How does a small protein grip the exposed edge of a beta sheet? The site on this target, a PqqD family protein from an Omnitrophica bacterium, offers backbone groups that can take hydrogen bonds, hydrophobic side chains on strands and helices, and a scattering of charges of both signs. A binder, here a minibinder of 89 residues, has to reconcile all three.

The target sequence is: MISKRMCRNEAIAWNVIEDKAVLLDRAEGRAIILNEVGSYIWRSLDTKMAASEIIALVSQHFNSGNIRIEKDIRFFLDELLRRDLIRMEEG

The starting binder is: MEFLAEIKGENGEVKFFLEIDGSVISLIMEIFDDKGNAALFFFEVEYLNVGPPPEDKFKDVNDLLKEILKNKEKFTPEVAYKIFKLLFQ

Modelled complex:
């Protein structure tokens, strides 16, 4: 369950402007702007990844690995899932 | 209202704009076909961060708008075309 990999919802159009990803959520009429860390996660999902793999990748890239960043990443991923911006693979 | 990008195709064109109304930013797509029909789509801009949001959201919104306008060439015809395709599928 928690090791299931996540991938981007391919129906979401997006681009990166000044290190921030901008996502168009047509269903909700929103343009969602991600911060630097969130944008890095979004772009890293070119490869399907489990939450633990994402946390490790982010911690290495930003040279941080404390409990707070892990909780922030999990919350962020849950938000992306709830908004149908990313999806879990059946596994 | 600030112009971002335009794509022109065989059967019409799409224009992209940003608009500020107080603290609210909207991305606007204005679509014209070759028969004179027009459609307008609005996307309210929202932030989603890893970690806490900035304390001064209004200041961040204006700063972000300025950055988008300075770099509007990164809003390429290819990206705009992908957005257009998704809206009409």
């Amino acid at each position: 369950m928690i090791s299931k990999r996540m991938c981007r919802n391919e129906a979401i159009a997006w681009n990166v402007i000044e290190d921030k990803a901008v996502l168009l959520d047509r269903a909700e009429g929103r343009a969602i702007i991600l911060n630097e860390v969130g944008s890095y996660i979004w772009r890293s999902l070119d490869t399907k990844m489990a939450a633990s793999e994402i946390i490790a990748l982010v911690s290495q890239h930003f040279n941080s690995g404390n409990i707070r960043i892990e909780k922030d990443i999990r919350f962020f991923l849950d938000e992306l899932l709830r908004r149908d911006l990313i999806r879990m693979e059946e596994g | 209202m600030e112009f971002l990008a335009e794509i022109k195709g065989e059967n019409g064109e799409v224009k992209f704009f940003l608009e500020i109304d107080g603290s609210v930013i909207s991305l606007i797509m204005e679509i014209f076909d070759d028969k004179g029909n027009a459609a307008l789509f609005f996307f309210e801009v929202e932030y989603l961060n890893v970690g806490p949001p900035p304390e001064d959201k209004f200041k961040d919104v204006n700063d972000l708008l300025k950055e988008i306008l300075k770099n509007k060439e990164k809003f390429t015809p290819e990206v705009a075309y992908k957005i257009f395709k998704l809206l009409f599928q």

Every structure and outcome here is a model's prediction of the interface, and none comes from an experiment. Each mutant is compared with the baseline, the best design up to that point, and mutations are always in the binder.

The starting design lays its fourth strand along the target's sheet, and the first mutant carries E44K, Y47F, N49S and E67K. Glu44 pairs its backbone with target Gly29 and Ala31 and forms a salt bridge with target Arg30. Tyr47 rests on target Ile33, Asn49 rests on target Asn35, and Glu67 sits near the like-charged target Glu18. The mutant ranks better, and all four mutations enter the baseline. Lys67 now makes a salt bridge with Glu18, and turning repulsion into attraction is the likeliest source of the gain. Phe47 and Ser49 keep the old partners, while Lys44 keeps the backbone bonds but puts a positive charge beside Arg30.

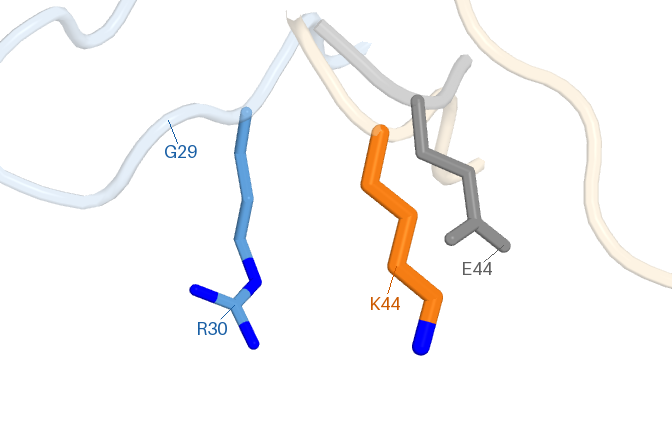
E44K near target Gly29 and Arg30, with the old side chain gray, the new one orange and target residues blue. Throughout, dashed lines are the polar contacts of just the one model drawn; the discussion ignores those that don't recur across predictions.

Next come F42S, S49F, G51Y and F75T. Phe42 grazes target Gly29 and Gly51 grazes target Asp72, while Ser49 and Phe75 lie against target Asn35 and Asn15, respectively. Computed binding goes down sharply, and the model cannot place the binder with confidence. Two aromatic rings may be too much for the loop that follows the paired strand, but without a pose this is a guess.

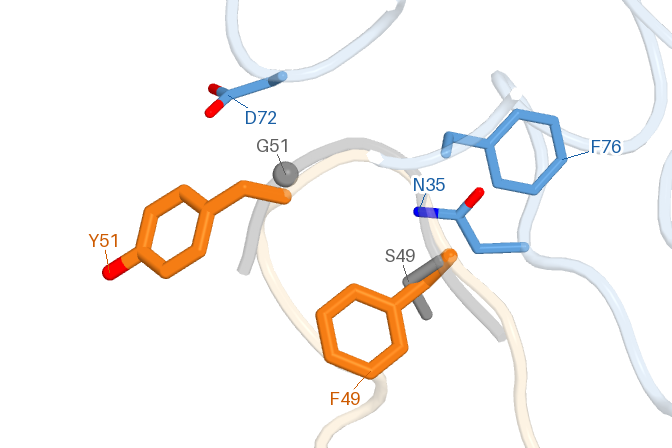
S49F and G51Y with target Asn35, Asp72 and Phe76.

Another mutant combines E10K, K44R and K74N. Binder Glu10 has no lasting contact, Lys44 belongs to the strand pairing, and Lys74 leans on target Ile17. This one comes out behind in the prediction. Arg44 preserves the backbone bonds and Lys10 stays out of contact, but the shorter Asn74 no longer reaches the target. That loss may contribute, as may the contacts that binder Phe43 loses with target Gly29 and binder Glu46 with target Arg30.

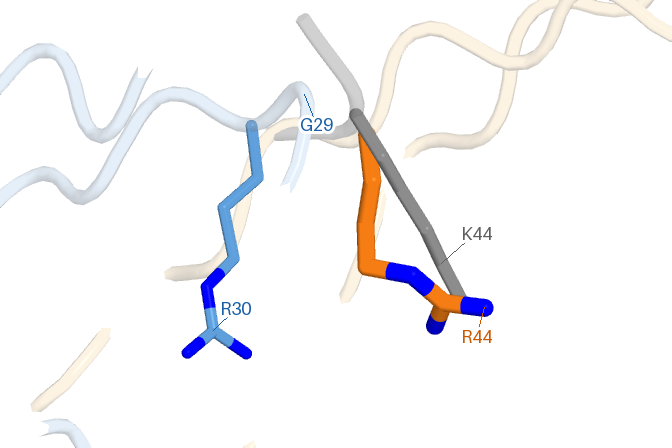
K44R beside target Gly29 and Arg30.

L27Q, F43W, L48I and S49W are tried together. Leu27 only brushes target Leu24 and Ala31, and Ser49 touches target Asn35. Phe43 spreads over target Leu24, Asp25 and Gly29 through Ala31. Leu48 bonds through its backbone to target Ile33 and Asn35 and nestles among target Leu34, Phe76, Glu79 and Leu80. The mutant is expected to be a much weaker binder, with no reliable pose. Two bulky tryptophans could hold the strands apart, although the other mutations cannot be cleared.

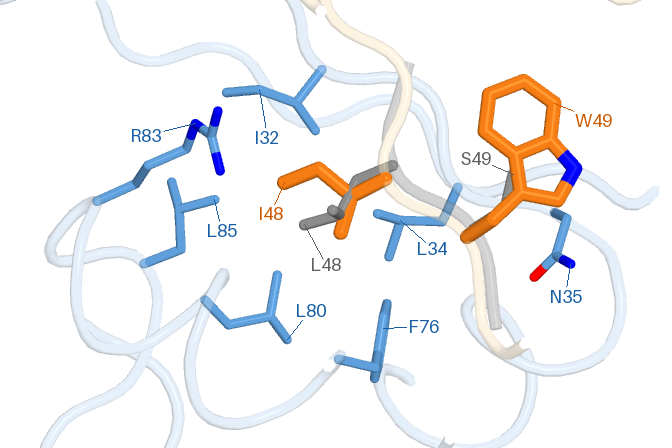
L48I and S49W among target Ile32, Leu34, Asn35, Phe76, Leu80, Arg83 and Leu85.

The next set is F47M, L65H, F75M and L86S. Phe47 covers target Ile33 and Phe75 meets target Asn15, while Leu65 lightly touches target Val22, and Leu86 target Ala13 and Arg26. It ranks far worse, and its placement is uncertain. The leucines contribute little direct contact, so polar replacements may instead disturb the packing of the binder's own helices.

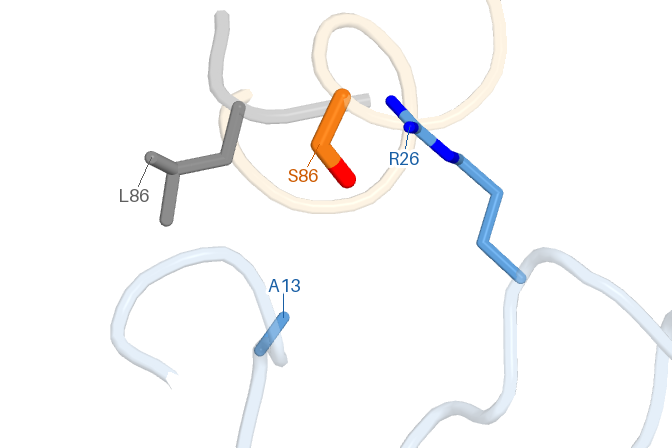
L86S near target Ala13 and Arg26.

F42L, F43I and F75N replace three phenylalanines: one at the fringe by target Gly29, one across the patch running from target Leu24 to Ala31, and one on target Asn15. Computed binding falls. Leu42 remains marginal, Ile43 reaches only target Arg30 and Ala31, and Asn75 loses steady contact. A short, branched side chain probably cannot cover what the flat ring of Phe43 does, though the loss at position 75 may also count.

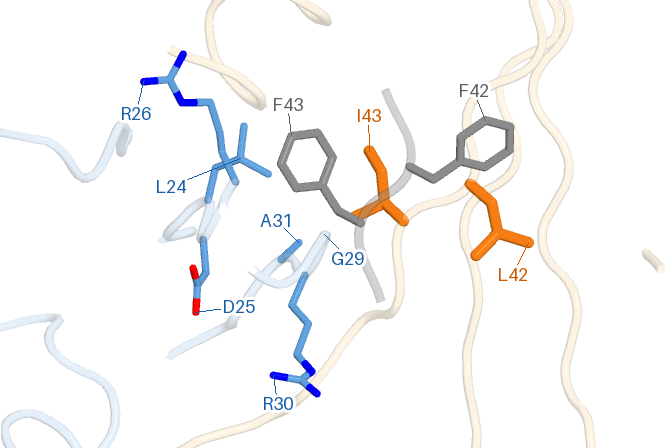
F43I and F42L with target Leu24, Asp25, Arg26, Gly29, Arg30 and Ala31.

L27K, F42Y and F43M alter the same neighborhood, where Leu27 and Phe42 make glancing contacts and Phe43 makes its broad one. The prediction puts this mutant far behind and yields no trustworthy complex. Flexible methionine may be a poor substitute for the ring, and a charge at position 27 may unsettle the binder's hydrophobic packing.

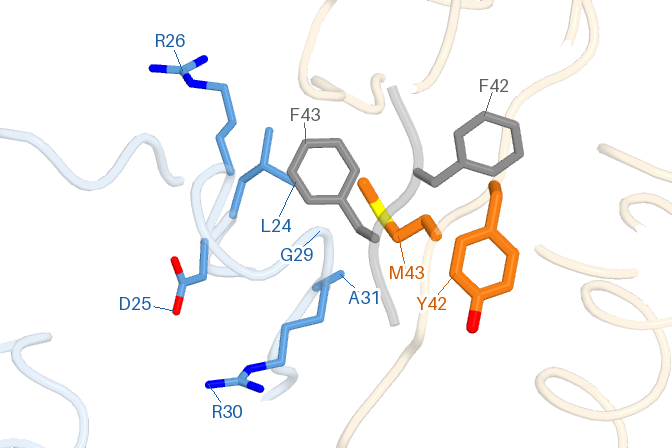
F43M and F42Y alongside target Leu24, Asp25, Arg26, Gly29, Arg30 and Ala31.

Now consider F43Y, L48P, K67R and L87N. Phe43 and Leu48 are the strand's broadly packed residues, Lys67 pairs with target Glu18, and Leu87 rests on target Arg26, with a backbone hydrogen bond to it. Computed binding drops steeply, and no dependable pose emerges. Proline is the chief suspect, since it lacks an amide hydrogen and distorts strands, and position 48 bonds to the target through its backbone.

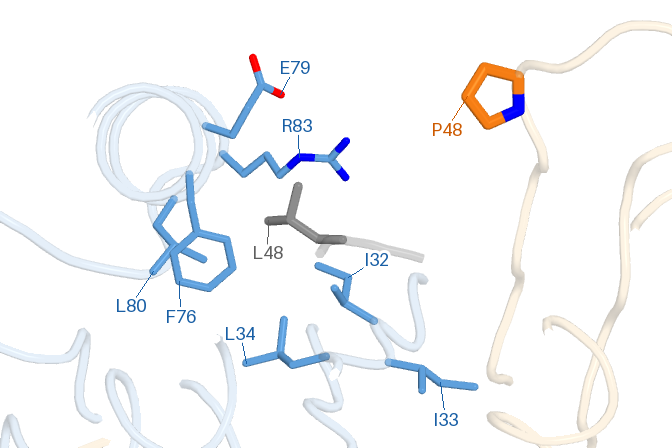
L48P, overlaid on the baseline's pose, with target Ile32, Ile33, Leu34, Phe76, Glu79, Leu80 and Arg83.

The following mutant has F42Y, K44E, L64I and E78D. Phe42 skims target Gly29, Lys44 lies near target Arg30, Leu64 sits on target Ile33, and Glu78 has no steady partner. It ranks about the same, so the baseline stays. Tyr42 and Asp78 add no contacts, and Ile64 shifts to target Lys20. Glu44 keeps the backbone bonds without regaining its salt bridge, which suggests that the backbone matters more than the charge here.

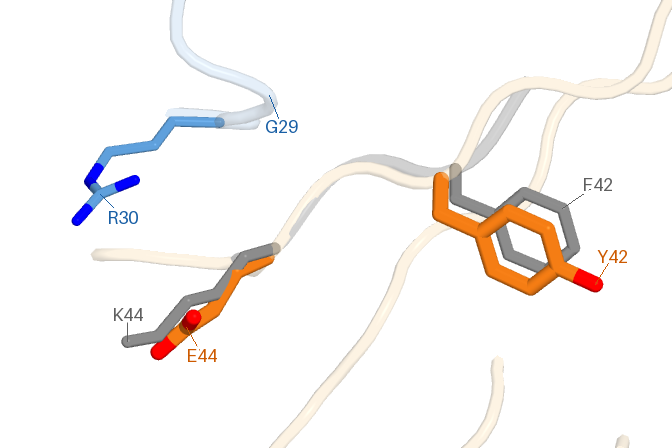
K44E and F42Y next to target Gly29 and Arg30.

S49N, V50Q, I68L and F75W come next. Ser49 touches target Asn35, Ile68 lies on target Ile17 and Val22, and Phe75 meets target Asn15. Val50 hydrogen-bonds through its backbone to Asn35 and tucks among target Val37, Asp72, Ile73 and Phe76. A much weaker binder is expected, and the model settles on no clear arrangement. Longer, polar glutamine is probably a poor match for the largely hydrophobic niche around Val50, though Trp75 could also interfere.

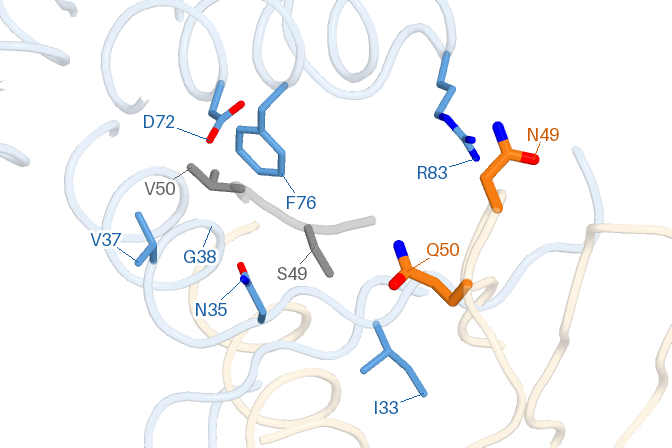
V50Q and S49N, overlaid on the baseline's pose, with target Ile33, Asn35, Val37, Gly38, Asp72, Phe76 and Arg83.

In F42V, N71R and K74Y, the old residues are the peripheral Phe42 and two helix residues, Asn71 and Lys74, that both touch target Ile17. Computed binding is essentially unchanged, and the mutations are not kept. Val42 still grazes target Gly29, Arg71 brushes target Asn15 and Ile17, and Tyr74 settles on Asn15. This rim seems to accept one modest contact in exchange for another.

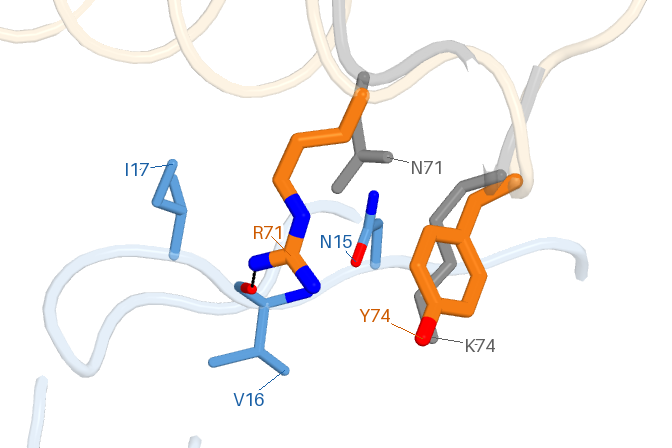
K74Y and N71R, with the baseline overlaid on the mutant's pose, near target Asn15, Val16 and Ile17.

K70E, I83H and K85F change three helix residues, none of which has a steady target contact in the baseline. The mutant comes out ahead in the prediction and becomes the baseline. Glu70 and Phe85 remain out of contact, but His83 hydrogen-bonds to the backbone of target Glu10 and lies along target Ala11, Ile12 and Ala13. Binder Ile68 also gains a backbone bond to target Asn15. Histidine can both pack and donate a hydrogen bond, making it the most plausible contributor.

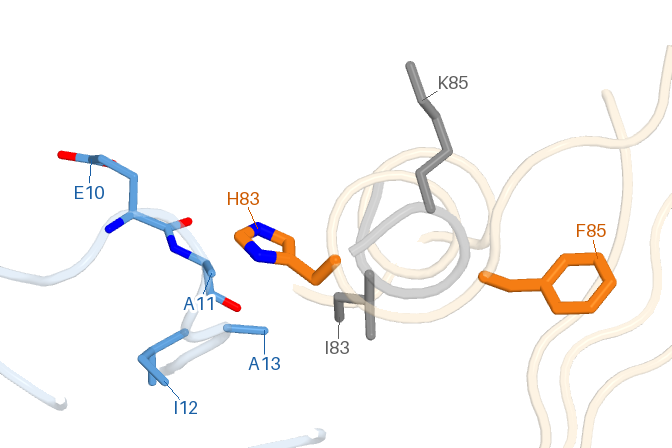
I83H and K85F, with the earlier binder overlaid on the mutant's pose, beside target Glu10, Ala11, Ile12 and Ala13.

K44E, S49N, L65I and H83I follow. Lys44 pairs with the target strand, Ser49 touches target Asn35, Leu65 now rests on target Val22 and Ile33, and His83 holds the contacts just described. The result ranks worse. Glu44 and Asn49 keep the same partners, whereas Ile65 loses steady contact. Ile83 meets target Ala13 and Leu24, but its side chain cannot hydrogen-bond. This fits a useful role for His83, though the loss at position 65 is a competing explanation.

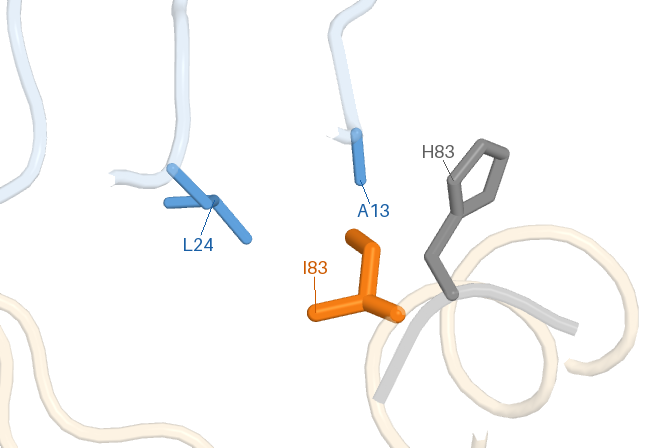
H83I, with the baseline overlaid on the mutant's pose, near target Ala13 and Leu24.

Another combination is F42R, L48V and N71F. Phe42 is still at the fringe, Leu48 sits among target Leu34, Phe76, Glu79 and Leu80, and Asn71 now touches target Asn15. Computed binding goes down. Arg42 remains peripheral and Phe71 moves to target Ile17. Val48 contacts target Ile32, Leu34, Phe76 and Arg83, keeping the backbone bond to Ile33 but not to Asn35. Binder Leu65, Ile68 and Phe75 each lose a contact too, so the cost may lie in how the helix sits.

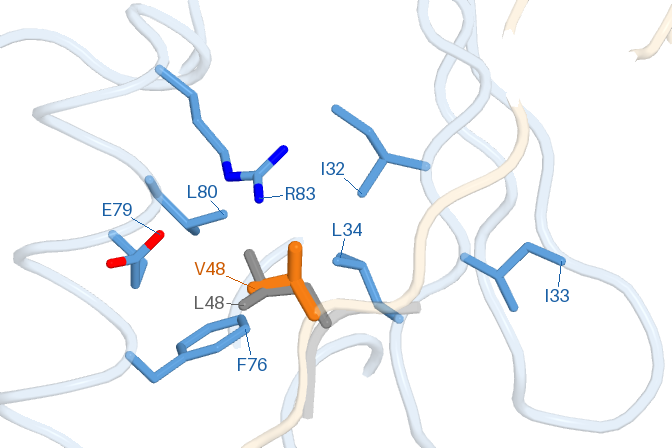
L48V among target Ile32, Ile33, Leu34, Phe76, Glu79, Leu80 and Arg83.

F42I, F47D and F75M remove rings that graze target Gly29, cover target Ile33, and spread across target Ala13, Trp14, Asn15 and Leu24, respectively. The mutant is expected to be a weaker binder. Ile42 is still marginal, Asp47 scarcely reaches Ile33, and Met75 retains only Asn15, while binder His83 loses its hydrogen bond. Lost hydrophobic cover is the likely reason, compounded by a charge placed next to isoleucine.

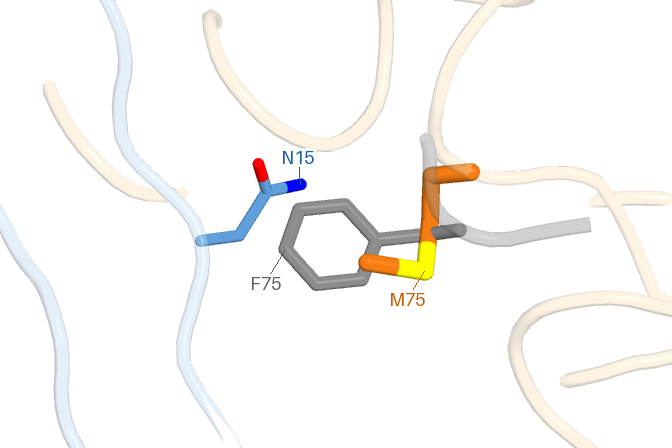
F75M, with the baseline overlaid on the mutant's pose, beside target Asn15.

L48V, V61A, I68L and K72I are then tried together. Leu48 occupies its pocket by target Phe76, Val61 touches target Ile33, Ile68 lies on target Asn15, Ile17 and Val22, and Lys72 has no steady contact. Computed binding goes up, and all four are kept. Val48 meets target Ile32, Phe76 and Arg83, Ala61 withdraws a little from Ile33, and Ile72 stays out of contact. Leu68 keeps the same neighbors without the backbone bond to Asn15. Binder Leu64 gains target Ile17, Val22 and Ile33, so the helix may seat better with less bulk at position 61. Since L48V also appears in a mutant that ranks worse, its own effect is unresolved.

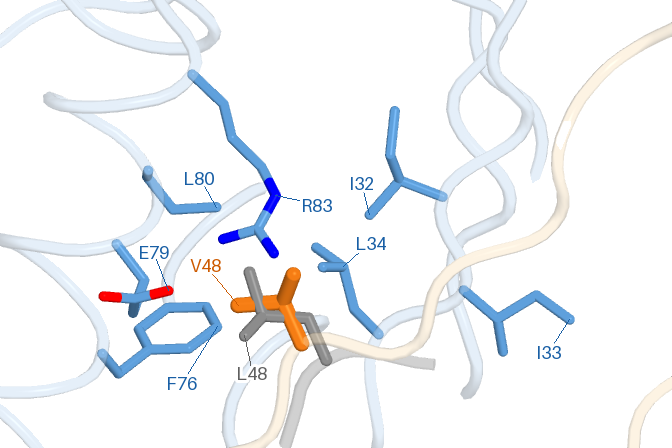
L48V with target Ile32, Ile33, Leu34, Phe76, Glu79, Leu80 and Arg83.

That mutant is the best design overall. It ranks far better than the start and has a confidently predicted interface. It carries E44K, Y47F, L48V, N49S, V61A, E67K, I68L, K70E, K72I, I83H and K85F.

Its sequence is: MEFLAEIKGENGEVKFFLEIDGSVISLIMEIFDDKGNAALFFFKVEFVSVGPPPEDKFKDANDLLKKLLENIEKFTPEVAYKHFFLLFQ

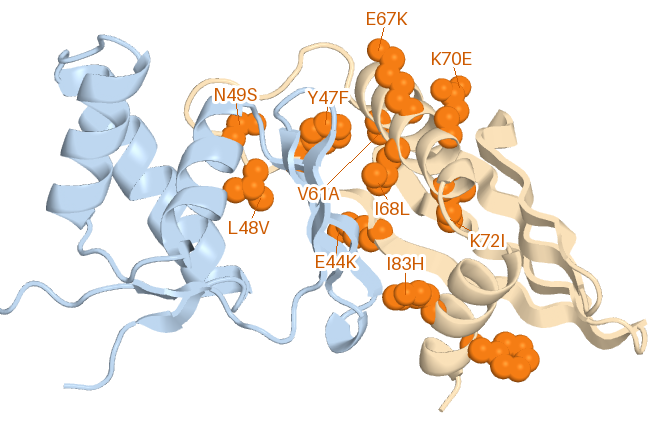
The final complex, with the target pale blue, the binder pale orange and side chains that differ from the start as orange spheres.

For this target, the predictions favor a binder strand whose positions 44, 46 and 48 pair with the backbone of target Gly29, Ala31 and Ile33. Along it, they favor phenylalanine at 43 over target Leu24, an aromatic ring at 47 on target Ile33, and compact hydrophobic side chains at 48 and 50 against target Phe76, with a small residue between them. Binder Glu46 pairs with target Arg83. On the helix, they favor leucines at 64 and 68 over target Ile17 and Val22, and lysine at 67 opposite target Glu18. Phe75 and His83 look worth keeping, although neither is among the final design's main contacts, while positions 42 and 44 allow some variety.

The predictions argue against proline in the paired strand, bulky rings at 49, polar side chains at 47 or 50, an acid at 67, and replacing Phe43. Because every mutant changes several residues at once, each of these preferences remains an inference.